Researcher: The target is Protein BUD31 homolog: MPKVKRSRKPPPDGWELIEPTLDELDQKMREAETEPHEGKRKVESLWPIFRIHHQKTRYIFDLFYKRKAISRELYDYCIREGYADKNLIAKWKKQGYENLCCLRCIQTRDTNFGTNCICRVPKTKLEVGRIIECTHCGCRGCSG

The starting binder is: GDDEDEEDLADLARMRKFTRVHAEAFEEEREELKARGGGEESEAEIETVDALMKTFISIMANLFRRRLRRRRRR

Here is the predicted structure of the unmutated complex.
Amino acid sequence: MPKVKRSRKPPPDGWELIEPTLDELDQKMREAETEPHEGKRKVESLWPIFRIHHQKTRYIFDLFYKRKAISRELYDYCIREGYADKNLIAKWKKQGYENLCCLRCIQTRDTNFGTNCICRVPKTKLEVGRIIECTHCGCRGCSG
Amino acid sequence: GDDEDEEDLADLARMRKFTRVHAEAFEEEREELKARGGGEESEAEIETVDALMKTFISIMANLFRRRLRRRRRR
Repeated sequence: MPKVKRSRKPPPDGWELIEPTLDELDQKMREAETEPHEGKRKVESLWPIFRIHHQKTRYIFDLFYKRKAISRELYDYCIREGYADKNLIAKWKKQGYENLCCLRCIQTRDTNFGTNCICRVPKTKLEVGRIIECTHCGCRGCSG
Repeated sequence: GDDEDEEDLADLARMRKFTRVHAEAFEEEREELKARGGGEESEAEIETVDALMKTFISIMANLFRRRLRRRRRR
């Protein structure tokens, strides 16, 4: 039961430039995990975990696809090591889903367009000043 | 010395408990959706809950592994 890629292969070039940001986000995730849960439902205690997971994934996505600031090798390393979520990135590459907060907020049936999470409603369709919050991860809107 | 080792073990145990408690909550939600009964909407919700649970477990497993690595650097 060997661990895949644990320490035999050095990280690709450029890792030292992004590691501090990823470590900071990991630390924030630890802080969220140990925060008191009084007065919260169990699902609300998970919102920061998923939110920070999305932040790490977005950081890597922007570096690779938008800024072209990291190599394919470093990008693949981040996926393999669990810093970024390839399933979420796959959705972000599709038109209309560029800012999707999580897969649970979409139920793409043939006729089910109006039953998605409120966070999928475009801001142009909301009353001015309306505050929305995703029931699954706490995001304030992810439709674009 | 050894007091730091006890704190480290307690920290890791808290992370494992957090992971277990919430994985069980995902499983409970999944079983409630199954018990509510059929329909394609219920099946899709079950698949989504499964995907979220797997993602959560993977996140926590990676955080746990990286926590161990950071402590060794001290």

All structures and outcomes here are computed, with nothing measured.

The first mutant is I59F, in the binder's second helix, where Ile59 packs against the target's Met29, Ile49, Phe50 and His53. What happens?

Modeller: It scores far below the starting design, and no reliable binding pose emerges. The ring is probably too bulky for this pocket.

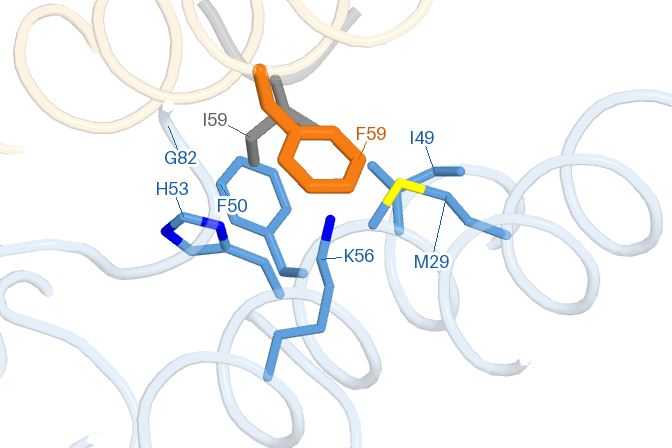
I59F laid onto the earlier pose near target Met29, Ile49, Phe50 and His53, with the old side chain gray, the new orange and the target blue. The close-ups each come from a single predicted structure, whose polar contacts are dashed; the description keeps to bonds found in a majority of the models.

Researcher: And L52M? Leu52, on the same helix, rests on the target's Phe50 and Arg104.

Modeller: The calculation favors it, so it becomes the incumbent. Methionine meets the same two residues, so the contacts don't explain the gain, though its longer, flexible chain may fit more comfortably.

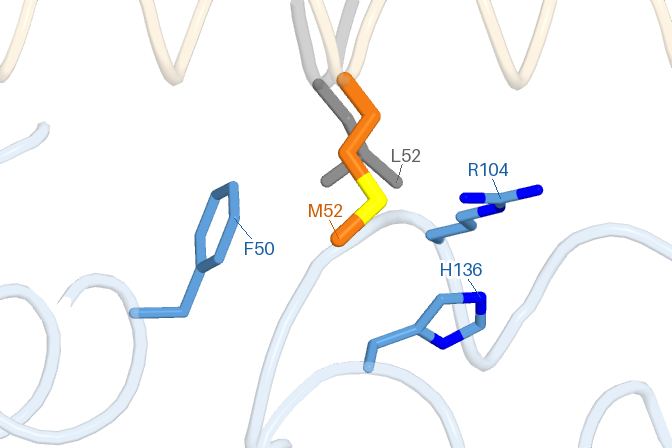
L52M with target Phe50, Arg104 and His136.

Researcher: Next is H22G/R69K. His22, in the first helix, lies against target Lys42 and Leu46, while Arg69, in the second, forms a salt bridge with target Glu81.

Modeller: This scores above the incumbent, and both replacements carry forward. Gly22 only grazes Leu46, and Lys69 hardly reaches Glu81, but binder Glu28 gains a salt bridge to Lys42. Removing histidine may let the first helix settle differently, although neither replacement can be credited separately.

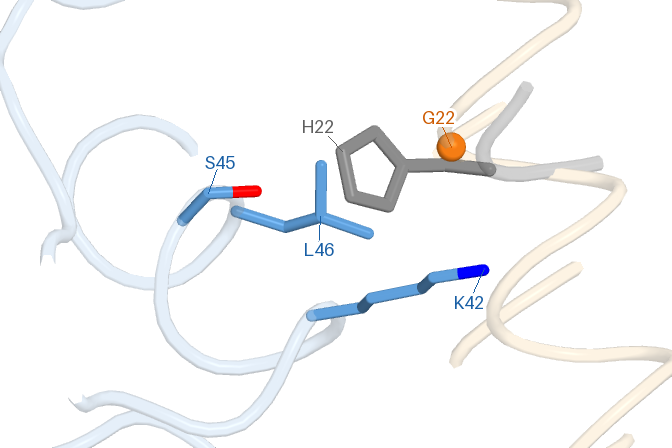
H22G with target Lys42, Ser45 and Leu46.

Researcher: What about R14E/R67K? Arg14 pairs with the target's Glu33, and Arg67 leans on its Arg30 despite their like charges.

Modeller: The result is about level, so the incumbent stays. Glu14 now faces Glu33's negative charge, and Lys67 remains near Arg30 without packing on it. That suggests the lost salt bridge is dispensable.

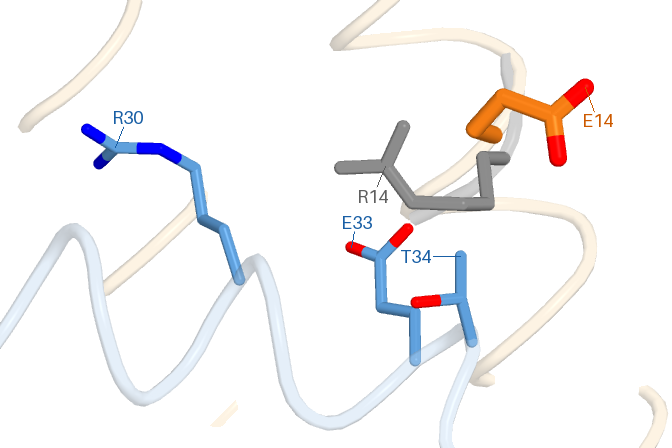
R14E with target Arg30, Glu33 and Thr34.

Researcher: A44D replaces a second-helix alanine that has no lasting contact with the target.

Modeller: The calculation has no real preference. Asp44 forms a salt bridge with target Arg109, but an exposed ion pair may barely repay the cost of shedding water.

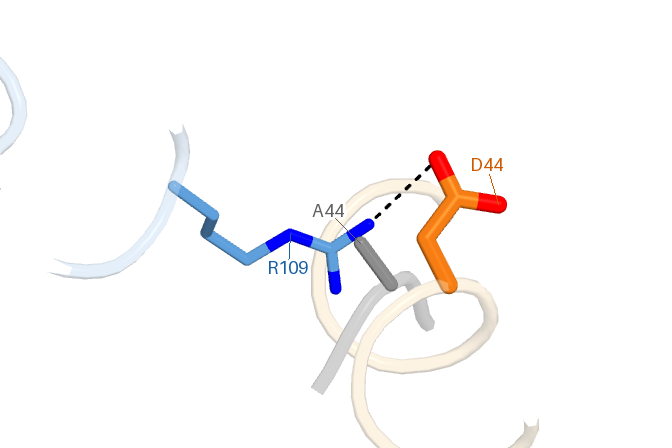
A44D near target Arg109, with the old binder laid onto the new pose.

Researcher: How does F18L/F56Q fare? Phe18 covers target Glu33, Leu46 and Ile49, and Phe56, from the other helix, covers Leu46, Ile49 and Phe50.

Modeller: It is strongly disfavored. Leu18 keeps those partners and adds Ser45, while Gln56 loses Ile49. Trading two rings for smaller side chains, one polar, probably weakens the hydrophobic core, but the blame can't be divided.

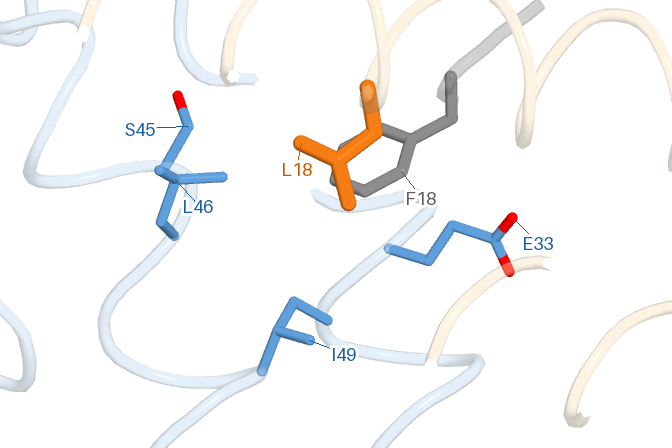
F18L with target Glu33, Ser45, Leu46 and Ile49.

Researcher: Then F26I/A44V. Phe26, in the first helix, touches target Val43, Leu46 and Phe50, whereas Ala44 has no steady partner.

Modeller: It scores roughly even with the incumbent. Ile26 retains only Leu46, and Val44 stays out of contact. Position 26 seems to tolerate a smaller hydrophobic group, at least in this pairing.

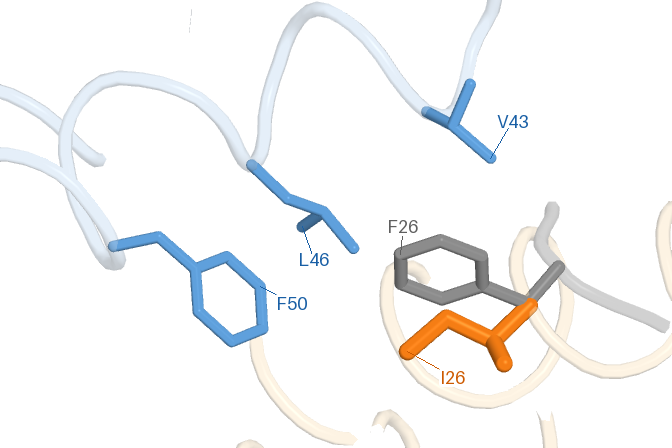
F26I with target Val43, Leu46 and Phe50.

Researcher: And E45Q, where the binder's Glu45 just brushes target Arg109?

Modeller: Essentially nothing changes. Gln45 makes no persistent contact, and the charge it removes probably contributed little.

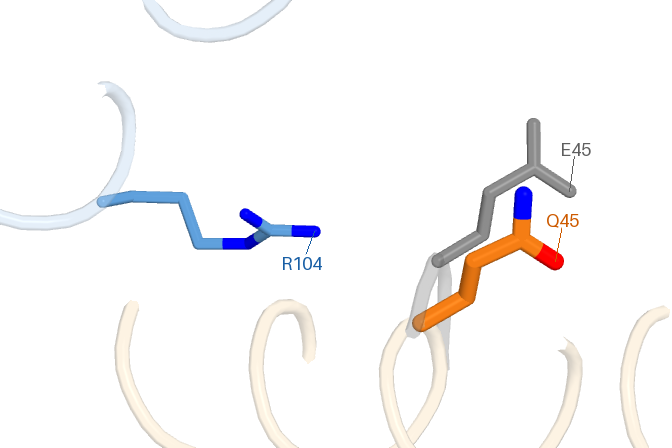
E45Q with target Arg104.

Researcher: F56D changes the binder ring lying on target Leu46, Ile49 and Phe50.

Modeller: This mutant scores far below the incumbent, and the prediction finds no dependable pose. Burying a short carboxylate against hydrophobic residues is likely costly. Here position 56 alone accounts for the drop.

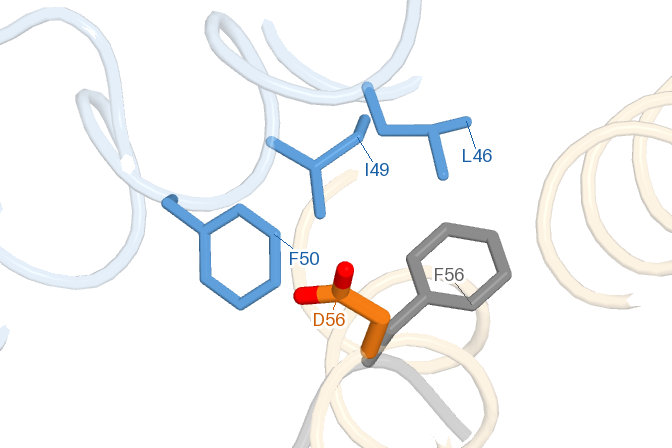
F56D laid onto the earlier pose near target Leu46, Ile49 and Phe50.

Researcher: What does M15P do? Met15, in the first helix, packs against target Arg30.

Modeller: The calculation disfavors it. Pro15 touches Glu33 instead, and binder Arg14 loses its salt bridge to that residue. Proline lacks the backbone hydrogen that helical bonding needs, so it may distort the helix.

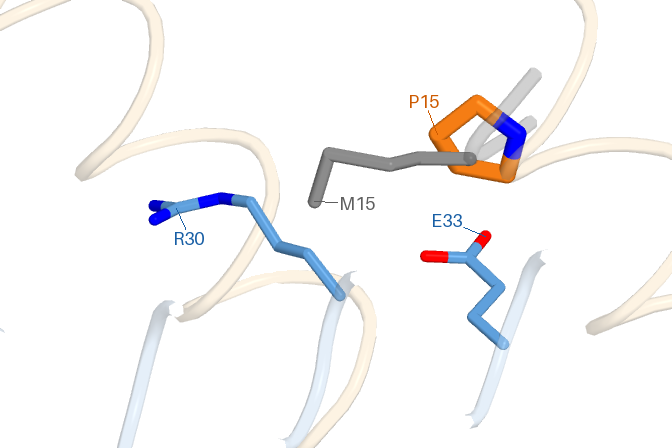
M15P with target Arg30 and Glu33.

Researcher: A25V/A51M enlarges two alanines. Ala25 sits against target Lys42 and Val43, and Ala51 against Arg104.

Modeller: The pair comes out about even. Val25 adds Leu46, and Met51 shifts to target Leu103, but binder Phe18 loses Leu46 and Ile59 loses Ile49. The extra bulk seems to rearrange the packing without improving it.

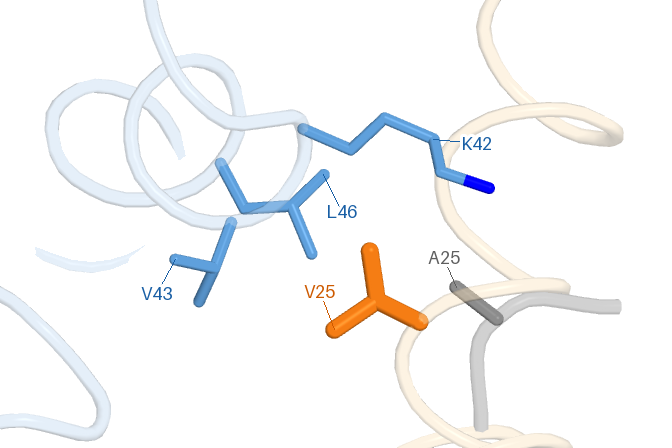
A25V near target Lys42, Val43 and Leu46, with the old binder laid onto the new pose.

Researcher: K69E reverses the charge of the binder lysine that skims target Glu81.

Modeller: It is neither favored nor disfavored. Glu69 has no regular partner, so this position probably matters little.

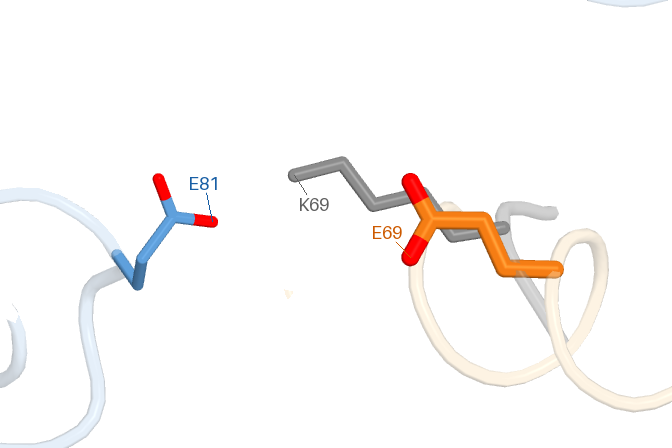
K69E with target Glu81.

Researcher: And M52Y? In the incumbent, Met52 contacts the target's Phe50, Arg104 and His136.

Modeller: It scores on a par, so methionine stays. Tyr52 keeps Phe50 and Arg104 and exchanges His136 for Cys102. This site apparently has room for a ring.

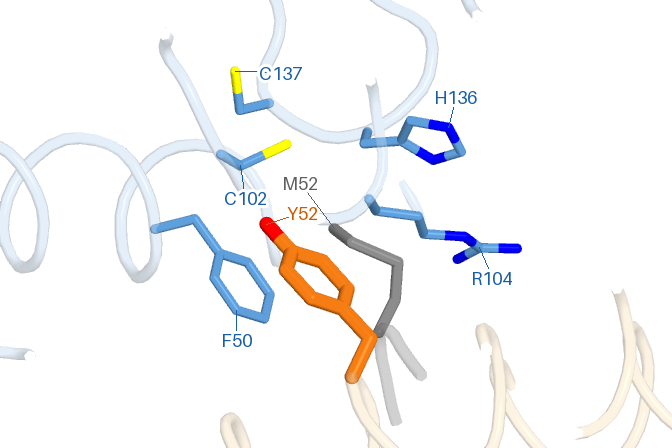
M52Y with target Phe50, Cys102, Arg104, His136 and Cys137.

Researcher: Now I59E, replacing the isoleucine nestled among target Met29, Ile49, Phe50 and His53.

Modeller: It scores below the incumbent. Glu59 makes a hydrogen bond to His53 and a salt bridge to target Lys56, but loses Ile49 and Phe50 and approaches the negative Asp26. The polar gains apparently can't replace hydrophobic packing. Together with the phenylalanine result, this suggests that both size and nonpolar character matter.

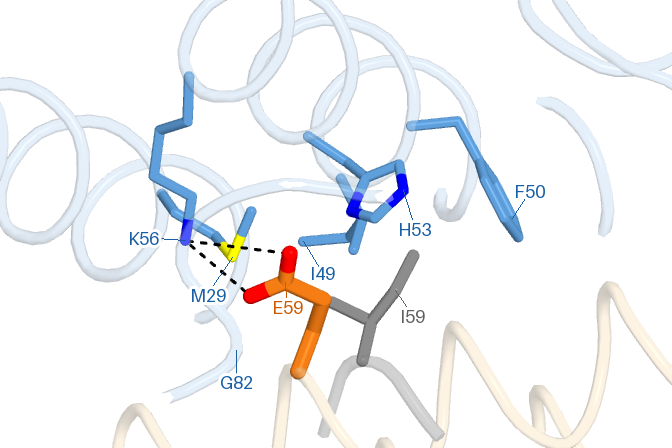
I59E with target Met29, Ile49, Phe50, His53 and Lys56.

Researcher: What of R72E? Arg72, near the binder's C-terminus, has no stable target contact.

Modeller: The outcome is much the same as the incumbent's. Glu72 finds no partner either, which probably explains why the charge reversal makes so little difference.

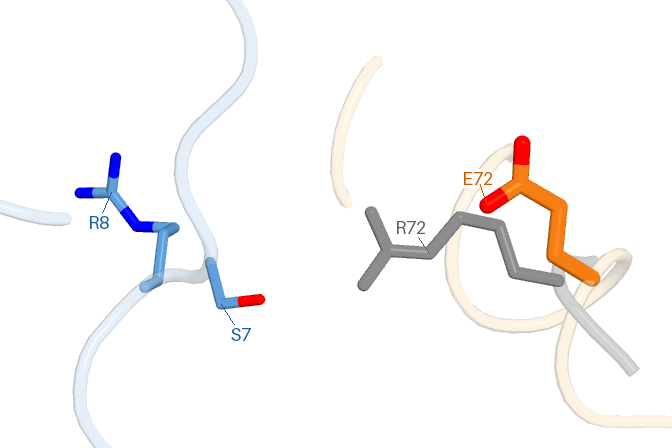
R72E with target Ser7 and Arg8.

Researcher: F26Y adds a hydroxyl to the binder ring that touches target Val43, Leu46 and Phe50.

Modeller: The calculation favors this replacement, and it is kept. Tyr26 holds Val43 and Leu46, loses Phe50 and shows no hydrogen bond to the target, so the contacts leave the improvement unexplained.

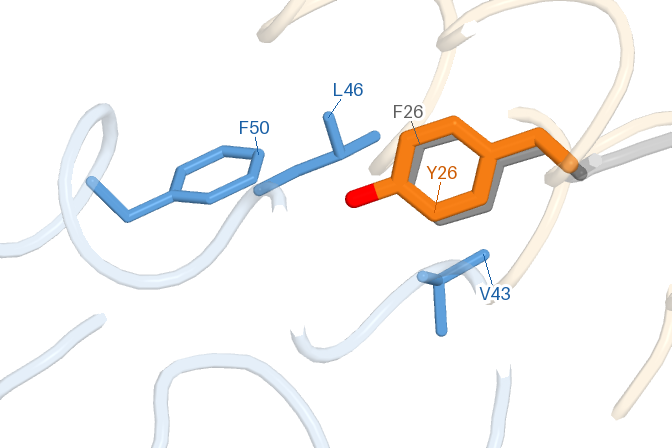
F26Y with target Val43, Leu46 and Phe50.

Researcher: Which design is best overall?

Modeller: The one carrying H22G/F26Y/L52M/R69K, which scores far above the start and has a confidently predicted interface: GDDEDEEDLADLARMRKFTRVGAEAYEEEREELKARGGGEESEAEIETVDAMMKTFISIMANLFRRRLKRRRRR

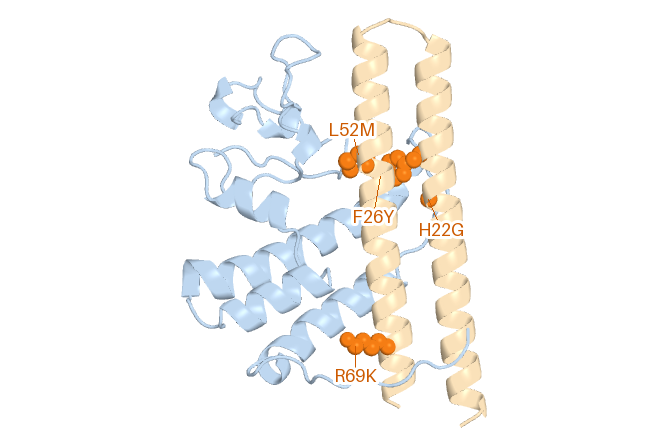
The final complex, with the target pale blue, the binder pale orange and side chains that differ from the start as orange spheres.

Researcher: So what does this target want from a binder?

Modeller: The predictions favor hydrophobic cover for the target's Met29, Leu46, Ile49 and Phe50, supplied by both binder helices. Phe56 and Ile59 are central, with a large nonpolar ring preferred at 56 and a compact aliphatic chain at 59. Phe18 shares that surface, though it is never changed alone.

Alongside them, methionine is favored over leucine at binder position 52, with tyrosine doing about as well, and tyrosine is favored over phenylalanine at 26. Glycine at 22 is favored in combination with Lys69.

Around this core, binder Glu28 and Arg66 form modelled salt bridges with target Lys42 and Asp26, but their worth is untested, and the charge changes tried at the rim leave the outcome about the same. The predictions argue against acidic side chains at 56 or 59, phenylalanine at 59, and proline at 15 within the first helix.